Biochemist: The site on our target, a DUF6299 family protein from an unclassified Streptomyces, is mostly β-strand, with glycines and alanines beside leucines and prolines. How does a nanobody grip a surface with so few polar side chains?

The target sequence is MPLRPVLGALGAATAAVLALSTPATAAPGDNLTIDQTARLSADGTVTVYGTYRCFDASGPAFVGAAISQDPSATRYGIGGTRAVCDGAYHRWHDSGTVTSNRLTPGPARVEAALVELRPHNGLPLPHIHASHERNVVLVED

The starting nanobody is QVQLQESGGGLVQAGGSLRLSCAASGSALSDTYITWYRQAPGKQREWVATMIDPYILLYASSVEGRFTLSRDNAKNTVYLQMNSLKPEDTAVYYCNLRRGSDQYWGQGTQVTVSS

Structure prediction before any mutation:
């Protein structure tokens, strides 16, 4: 199921209330969550948190995230952090600096993905293990 | 009819900078993975950086901190800003767009870093 057309088209504030966590895409056993609170520091650094689980990766894996504060507004990439796919649950966080006048404390939307660079004939190709998006609250540190 | 056109390569002295462009036509960048690879003479093609819509950015350890991905949606173009270039960065740089199971490649742009 594509995440964007279903979620965006419904447009209802009541649907957003029912789903503080929007539909996630994951393989069986894989998991990715986003914490409800993200941090905004004075220098414009945003930190997003969550948990993940993945199994037996053939190549390096990462959790990456992006944030926005208006569905029509620019989405800001936060970078990525290395993931361990050993079948256990782990916490993740990503930190990245965004121009301080572009994000403010308050409601925001985070999109995250657990990605493996899976070898295919010697060439690492992105493979999504799980993805998730969620309304969060940016709080000042 | 997805087509990718790389540009911005050239000759630069070590420590210098270049910005590569990957312009896409026939497909929007939404729900795509844009990946830069590079291939030096006599070597296998290696991964450099990946942009996953929505703006999830991943970098190979050899370029992290020196290379930066960005994009311009109005021009349907992804950029690779390459700073602090080293002779080891000399290669043909290729852009790859992936949408679902489909992949598209550009023709490549040569980057040469002299000491």
């Amino acid at each position: 199921m594509p995440l964007r057309p279903v979620l965006g088209a419904l447009g209802a504030a009541t649907a957003a209330v029912l789903a503080l966590s929007t539909p996630a895409t994951a393989a069986p056993g894989d998991n990715l969550t986003i914490d409800q609170t993200a941090r905004l520091s004075a220098d414009g650094t945003v930190t997003v948190y969550g948990t993940y689980r993945c199994f037996d990766a053939s190549g390096p894996a990462f959790v990456g995230a992006a944030i926005s504060q208006d569905p029509s507004a620019t989405r800001y990439g936060i970078g990525g952090t290395r993931a361990v796919c050993d079948g256990a649950y782990h916490r993740w966080h990503d930190s990245g600096t965004v121009t301080s006048n572009r994000l403010t404390p308050g409601p925001a939307r985070v999109e995250a993905a657990l990605v493996e660079l899976r070898p295919h004939n010697g060439l690492p190709l992105p493979h999504i293990h799980a993805s998730h998006e969620r309304n969060v609250v940016l709080v000042e540190d | 009819q997805v087509q990718l056109q790389e540009s911005g390569g050239g000759l630069v002295q070590a420590g210098g900078s270049l910005r590569l462009s990957c312009a896409a036509s026939g497909s929007a960048l939404s729900d795509t993975y844009i990946t830069w690879y590079r291939q030096a003479p006599g070597k296998q093609r290696e991964w450099v950086a990946t942009m996953i819509d929505p703006y999830i950015l991943l970098y190979a350890s050899s370029v992290e901190g020196r290379f930066t991905l960005s994009r311009d949606n109005a021009k349907n173009t992804v950029y690779l800003q390459m700073n602090s270039l080293k002779p080891e960065d000399t290669a043909v740089y290729y852009c790859n767009l992936r949408r679902g199971s489909d992949q598209y490649w550009g023709q490549g742009t040569q980057v040469t870093v002299s000491s």

Structural biologist: Largely through nonpolar packing. Every structure and effect here is a prediction, and none comes from a binding measurement. Numbering runs sequentially along each chain, without an antibody scheme. The nanobody's CDR2 lies across the target's strands, while its framework, CDR1 and CDR3 meet the stretch from target Leu123 to Ile128.

Biochemist: The first trial changes serine 30 to tyrosine. What happens?

Structural biologist: Ser30, in CDR1, has no stable contact with the target, and predicted binding is about the same after the substitution. The ring finds no lasting partner either, so the starting sequence remains the working design.

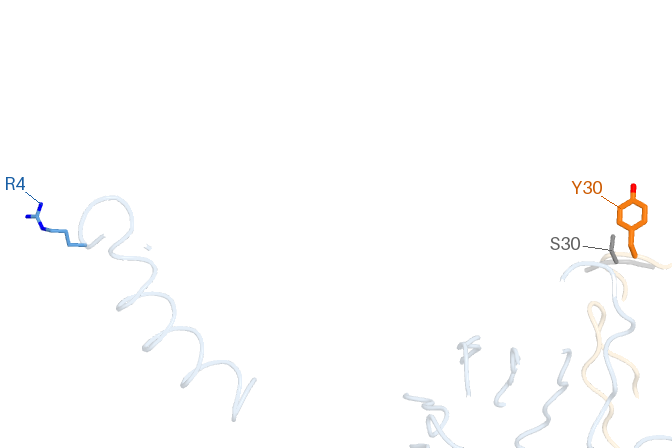
Serine 30 to tyrosine near target Arg4, with the old side chain gray, the new one orange and target residues blue. The close-ups each come from a single predicted structure, whose polar contacts are dashed; the discussion ignores those that don't recur across predictions.

Biochemist: What about tyrosine 55 to isoleucine, in CDR2?

Structural biologist: Tyr55 rests against Arg75, in a target loop. The predicted effect is neutral. Isoleucine touches target Arg75 and Ala66, and the nanobody's Tyr37 now leans on target Pro124, but these added contacts bring no clear benefit. The tyrosine stays.

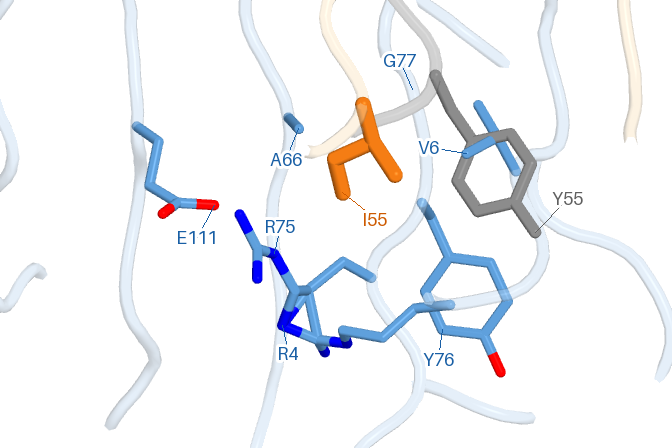
Tyrosine 55 to isoleucine, with target residues including Ala66, Arg75 and Glu111.

Biochemist: And tyrosine 55 to alanine?

Structural biologist: This replaces the same ring on target Arg75, and it is computed to be strongly favorable. Ala55 enters the working design. It still touches Arg75, and Tyr37 again gains Pro124, although that also happens with isoleucine and so cannot by itself explain the result. My inference is that a very small side chain lets CDR2 settle more comfortably than either bulky one does.

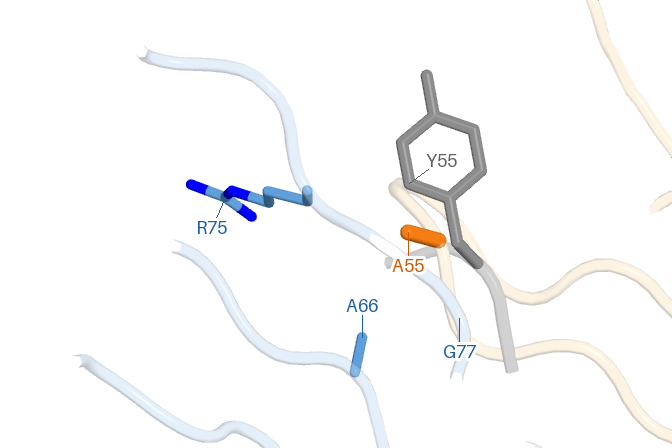
Tyrosine 55 to alanine, with target Ala66, Arg75 and Gly77.

Biochemist: How does arginine 98 to leucine fare?

Structural biologist: Arg98, in CDR3, hydrogen-bonds to the backbone of target Pro126. The substitution is expected to enhance affinity and is carried forward. Leucine gives up the hydrogen bond and packs against the proline, while the nanobody's Gln103 picks up contact with target Leu125. This greasy stretch probably suits a hydrocarbon better than a charged group that is costly to strip of water.

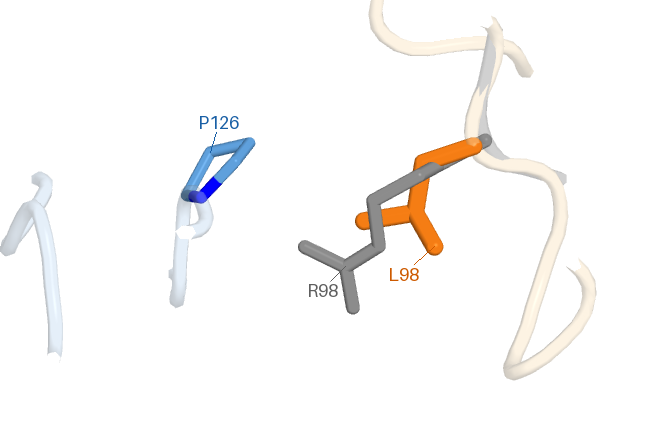
Arginine 98 to leucine at target Pro126, with the old binder laid onto the new pose.

Biochemist: Back in CDR1, what does aspartate 31 to glycine do?

Structural biologist: Asp31 forms a salt bridge with target Arg4 in the starting complex, but has no persistent contact in the working design. Predicted binding is essentially unchanged. Glycine makes no steady contact either, suggesting that the carboxylate contributes little at this stage. Asp31 is kept.

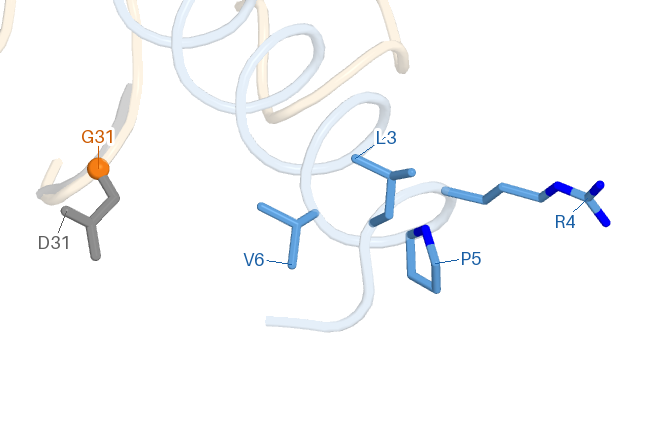
Aspartate 31 to glycine, with target Leu3, Arg4, Pro5 and Val6.

Biochemist: And alanine 28 to tyrosine, in the same loop?

Structural biologist: Ala28 has no regular partner on the target. The calculation neither favors nor disfavors the substitution. Even the much longer tyrosine fails to establish a contact, and we stay with alanine.

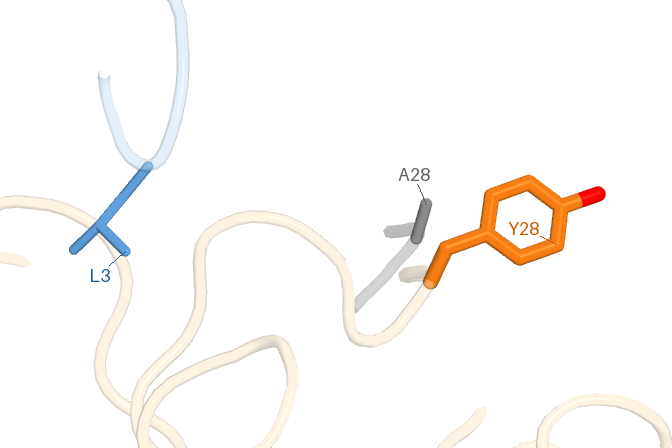
Alanine 28 to tyrosine, with target Leu3.

Biochemist: Suppose the charge is reversed, with aspartate 31 to lysine?

Structural biologist: Again we start from an aspartate with no steady contact, and the substitution is expected to leave affinity about where it is. Lysine is equally unengaged. Since negative, neutral and positive residues perform alike, the early salt bridge seems dispensable. The working design is unaltered.

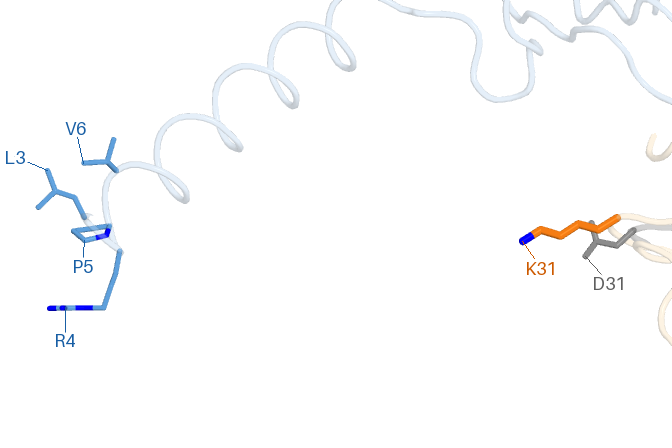
Aspartate 31 to lysine, with target Leu3, Arg4, Pro5 and Val6.

Biochemist: What comes of serine 30 to threonine?

Structural biologist: The serine has no firm hold on the target, and the change is computed to be neutral. Threonine's extra methyl group gains no reliable contact, so Ser30 remains.

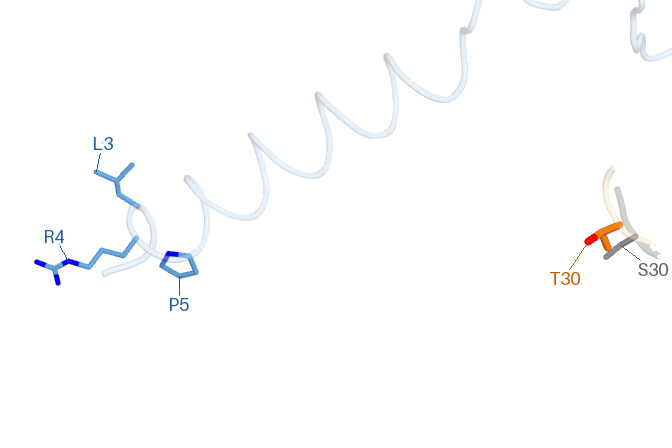
Serine 30 to threonine, with target Leu3, Arg4 and Pro5.

Biochemist: This trial pairs arginine 99 to lysine with glycine 100 to threonine. What is the result?

Structural biologist: Neither of the original CDR3 residues touches the target consistently. For the pair, predicted binding is much the same. The replacements also stay unengaged, which suggests this part of the loop lies outside the interface. Neither is adopted.

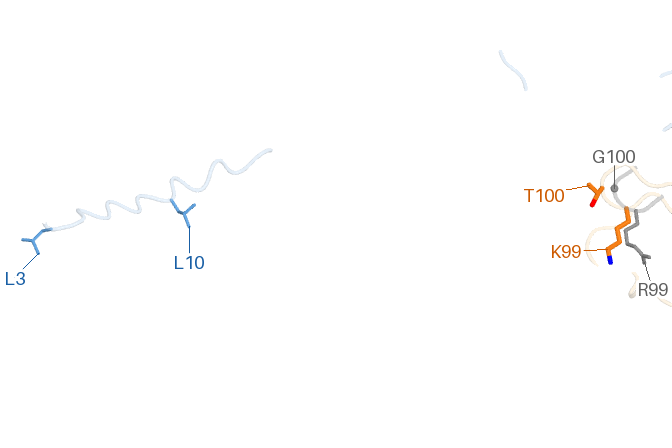
Arginine 99 to lysine and glycine 100 to threonine, with target Leu3 and Leu10.

Biochemist: What about leucine 57 to phenylalanine?

Structural biologist: Leu57, in CDR2, only grazes target Gly79 and Gly80. The substitution is strongly disfavored by the calculation, so leucine stays. Phenylalanine lies against target Gly77 instead, and the nanobody shifts its pose. Glycines leave the strand's backbone exposed, and a rigid ring may not fit against it without displacing the rest of the interface. A light contact need not mean spare room.

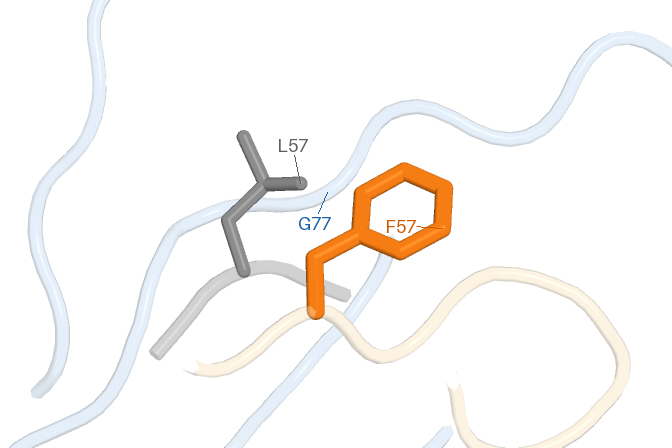
Leucine 57 to phenylalanine, with target Gly77.

Biochemist: And arginine 99 to lysine by itself?

Structural biologist: Arg99 lacks a stable target partner, and the predicted effect is negligible. Lysine preserves the charge and likewise makes no lasting contact. The working design keeps arginine.

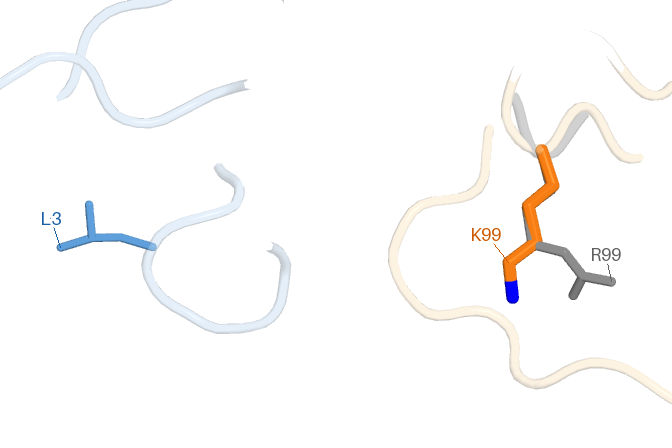
Arginine 99 to lysine, with target Leu3.

Biochemist: How about serine 30 to aspartate?

Structural biologist: Ser30 is still without a steady contact, and the substitution is expected to make little difference to affinity. The carboxylate forms no durable salt bridge, so serine is retained. Aromatic, small polar and acidic side chains all seem interchangeable here.

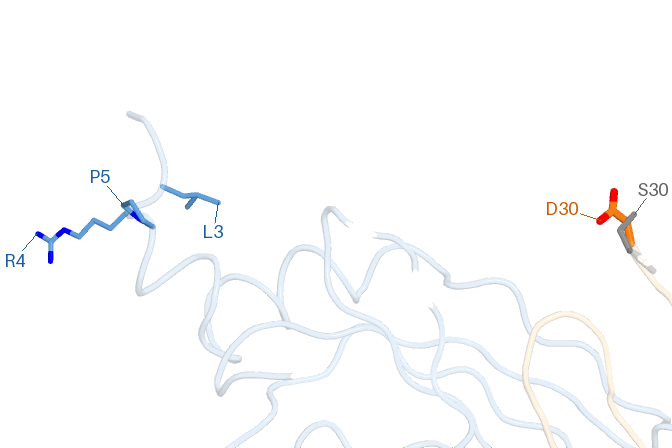
Serine 30 to aspartate, with target Leu3, Arg4 and Pro5.

Biochemist: What happens with tyrosine 33 to phenylalanine together with isoleucine 52 to valine?

Structural biologist: Tyr33, in CDR1, packs against target Pro126 and Ile128, and Ile52, in CDR2, against target Val115. Predicted binding is stronger, and both substitutions join the working design. Phe33 keeps the same partners, whereas the shorter Val52 only brushes Val115. Losing a hydroxyl beside nonpolar residues could help, but this trial alone cannot divide the credit.

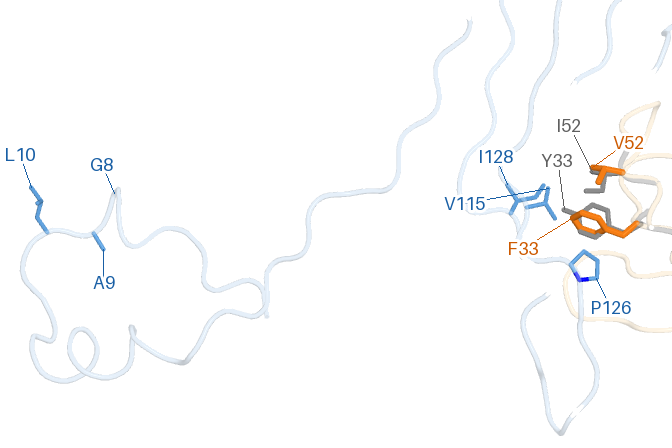
Tyrosine 33 to phenylalanine and isoleucine 52 to valine, with target residues including Val115, Pro126 and Ile128.

Biochemist: Then what does phenylalanine 33 to tyrosine do, with Val52 left in place?

Structural biologist: Phe33 sits on target Pro126 and Ile128, and restoring the hydroxyl is computed to be unfavorable. Tyrosine touches the same residues, so the contacts don't explain the difference; perhaps its hydroxyl loses water without gaining a hydrogen bond. We keep Phe33, which is now shown to be preferred in this background. The valine's own contribution remains uncertain.

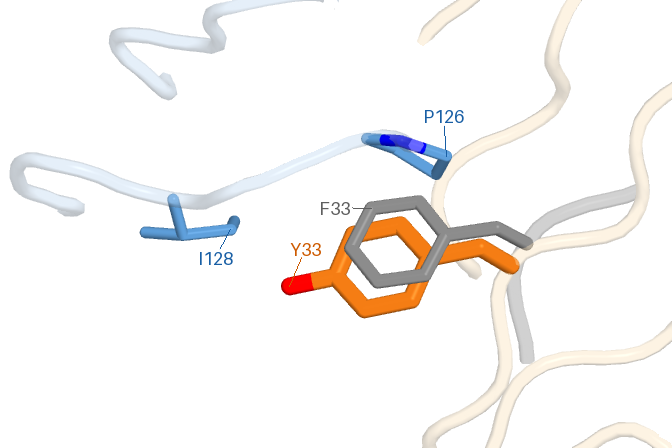
Phenylalanine 33 to tyrosine, with target Pro126 and Ile128.

Biochemist: And isoleucine 56 to valine combined with leucine 98 to phenylalanine?

Structural biologist: Ile56, in CDR2, nestles against target Gly64, Ala65, Glu111, Ala112 and Ala113, while Leu98 covers target Pro126. The predicted effect is strongly negative, and both substitutions are dropped. The complex no longer has a trustworthy predicted arrangement, so I cannot describe new contacts. Valine might underfill its patch, or phenylalanine might crowd the proline, but neither is tested alone.

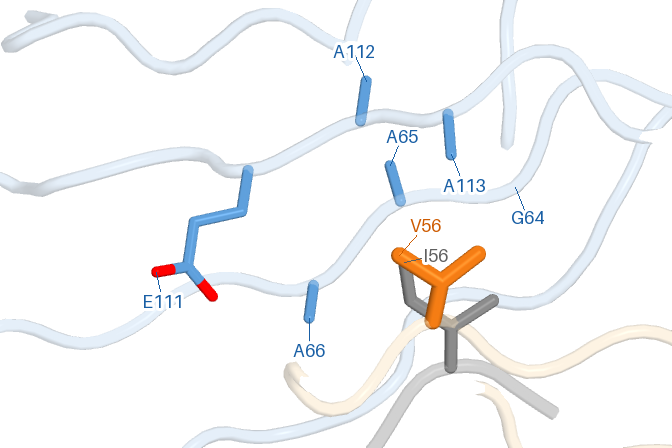
Isoleucine 56 to valine, with target Gly64, Ala65, Ala66, Glu111, Ala112 and Ala113.

Biochemist: Which design comes out best overall?

Structural biologist: The one carrying Phe33, Val52, Ala55 and Leu98. Its predicted binding is far stronger than that of the starting nanobody, and its interface is modelled with confidence.

Its sequence is QVQLQESGGGLVQAGGSLRLSCAASGSALSDTFITWYRQAPGKQREWVATMVDPAILLYASSVEGRFTLSRDNAKNTVYLQMNSLKPEDTAVYYCNLLRGSDQYWGQGTQVTVSS

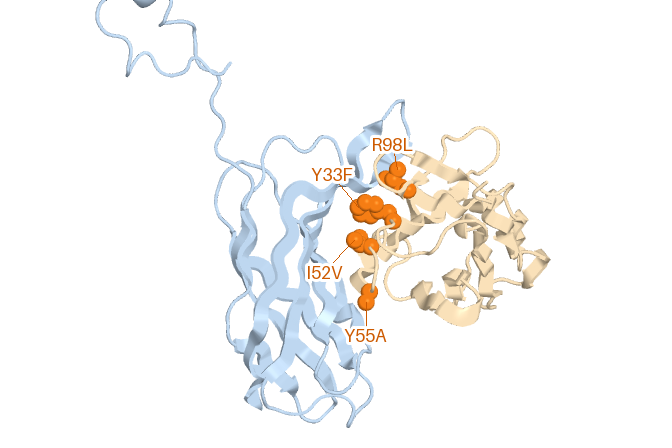
The whole final complex, with the target pale blue, the binder pale orange and the side chains that differ from the start as orange spheres.

Biochemist: So what does this target want from a binder?

Structural biologist: The predictions favor closely fitted, mostly nonpolar contact in two areas. On the target's leucine- and proline-rich stretch, they prefer a ring without a hydroxyl at binder position 33 and leucine over arginine at 98, both against Pro126, which binder Thr50 also touches. Framework Tyr37, Arg45 and Trp105 gather around target Leu123, with Tyr37 also hydrogen-bonding to the Pro124 backbone, and binder Gln103 rests on target Leu125.

On the neighboring strands, binder Ile56 covers the patch around target Gly64 and Ala113. Binder Leu58 meets target Phe62 and Val115, and Trp47 meets Phe62 and Leu117, although neither binder position is varied. Beside target Arg75, the calculation favors a small residue at binder position 55, next to Pro54.

The predictions argue against bulk at 55, phenylalanine at 57, and pairing valine at 56 with phenylalanine at 98. The substitutions tried at binder positions 28, 30, 31, 99 and 100 offer no clear computed gain, so the useful changes lie where the two surfaces already touch.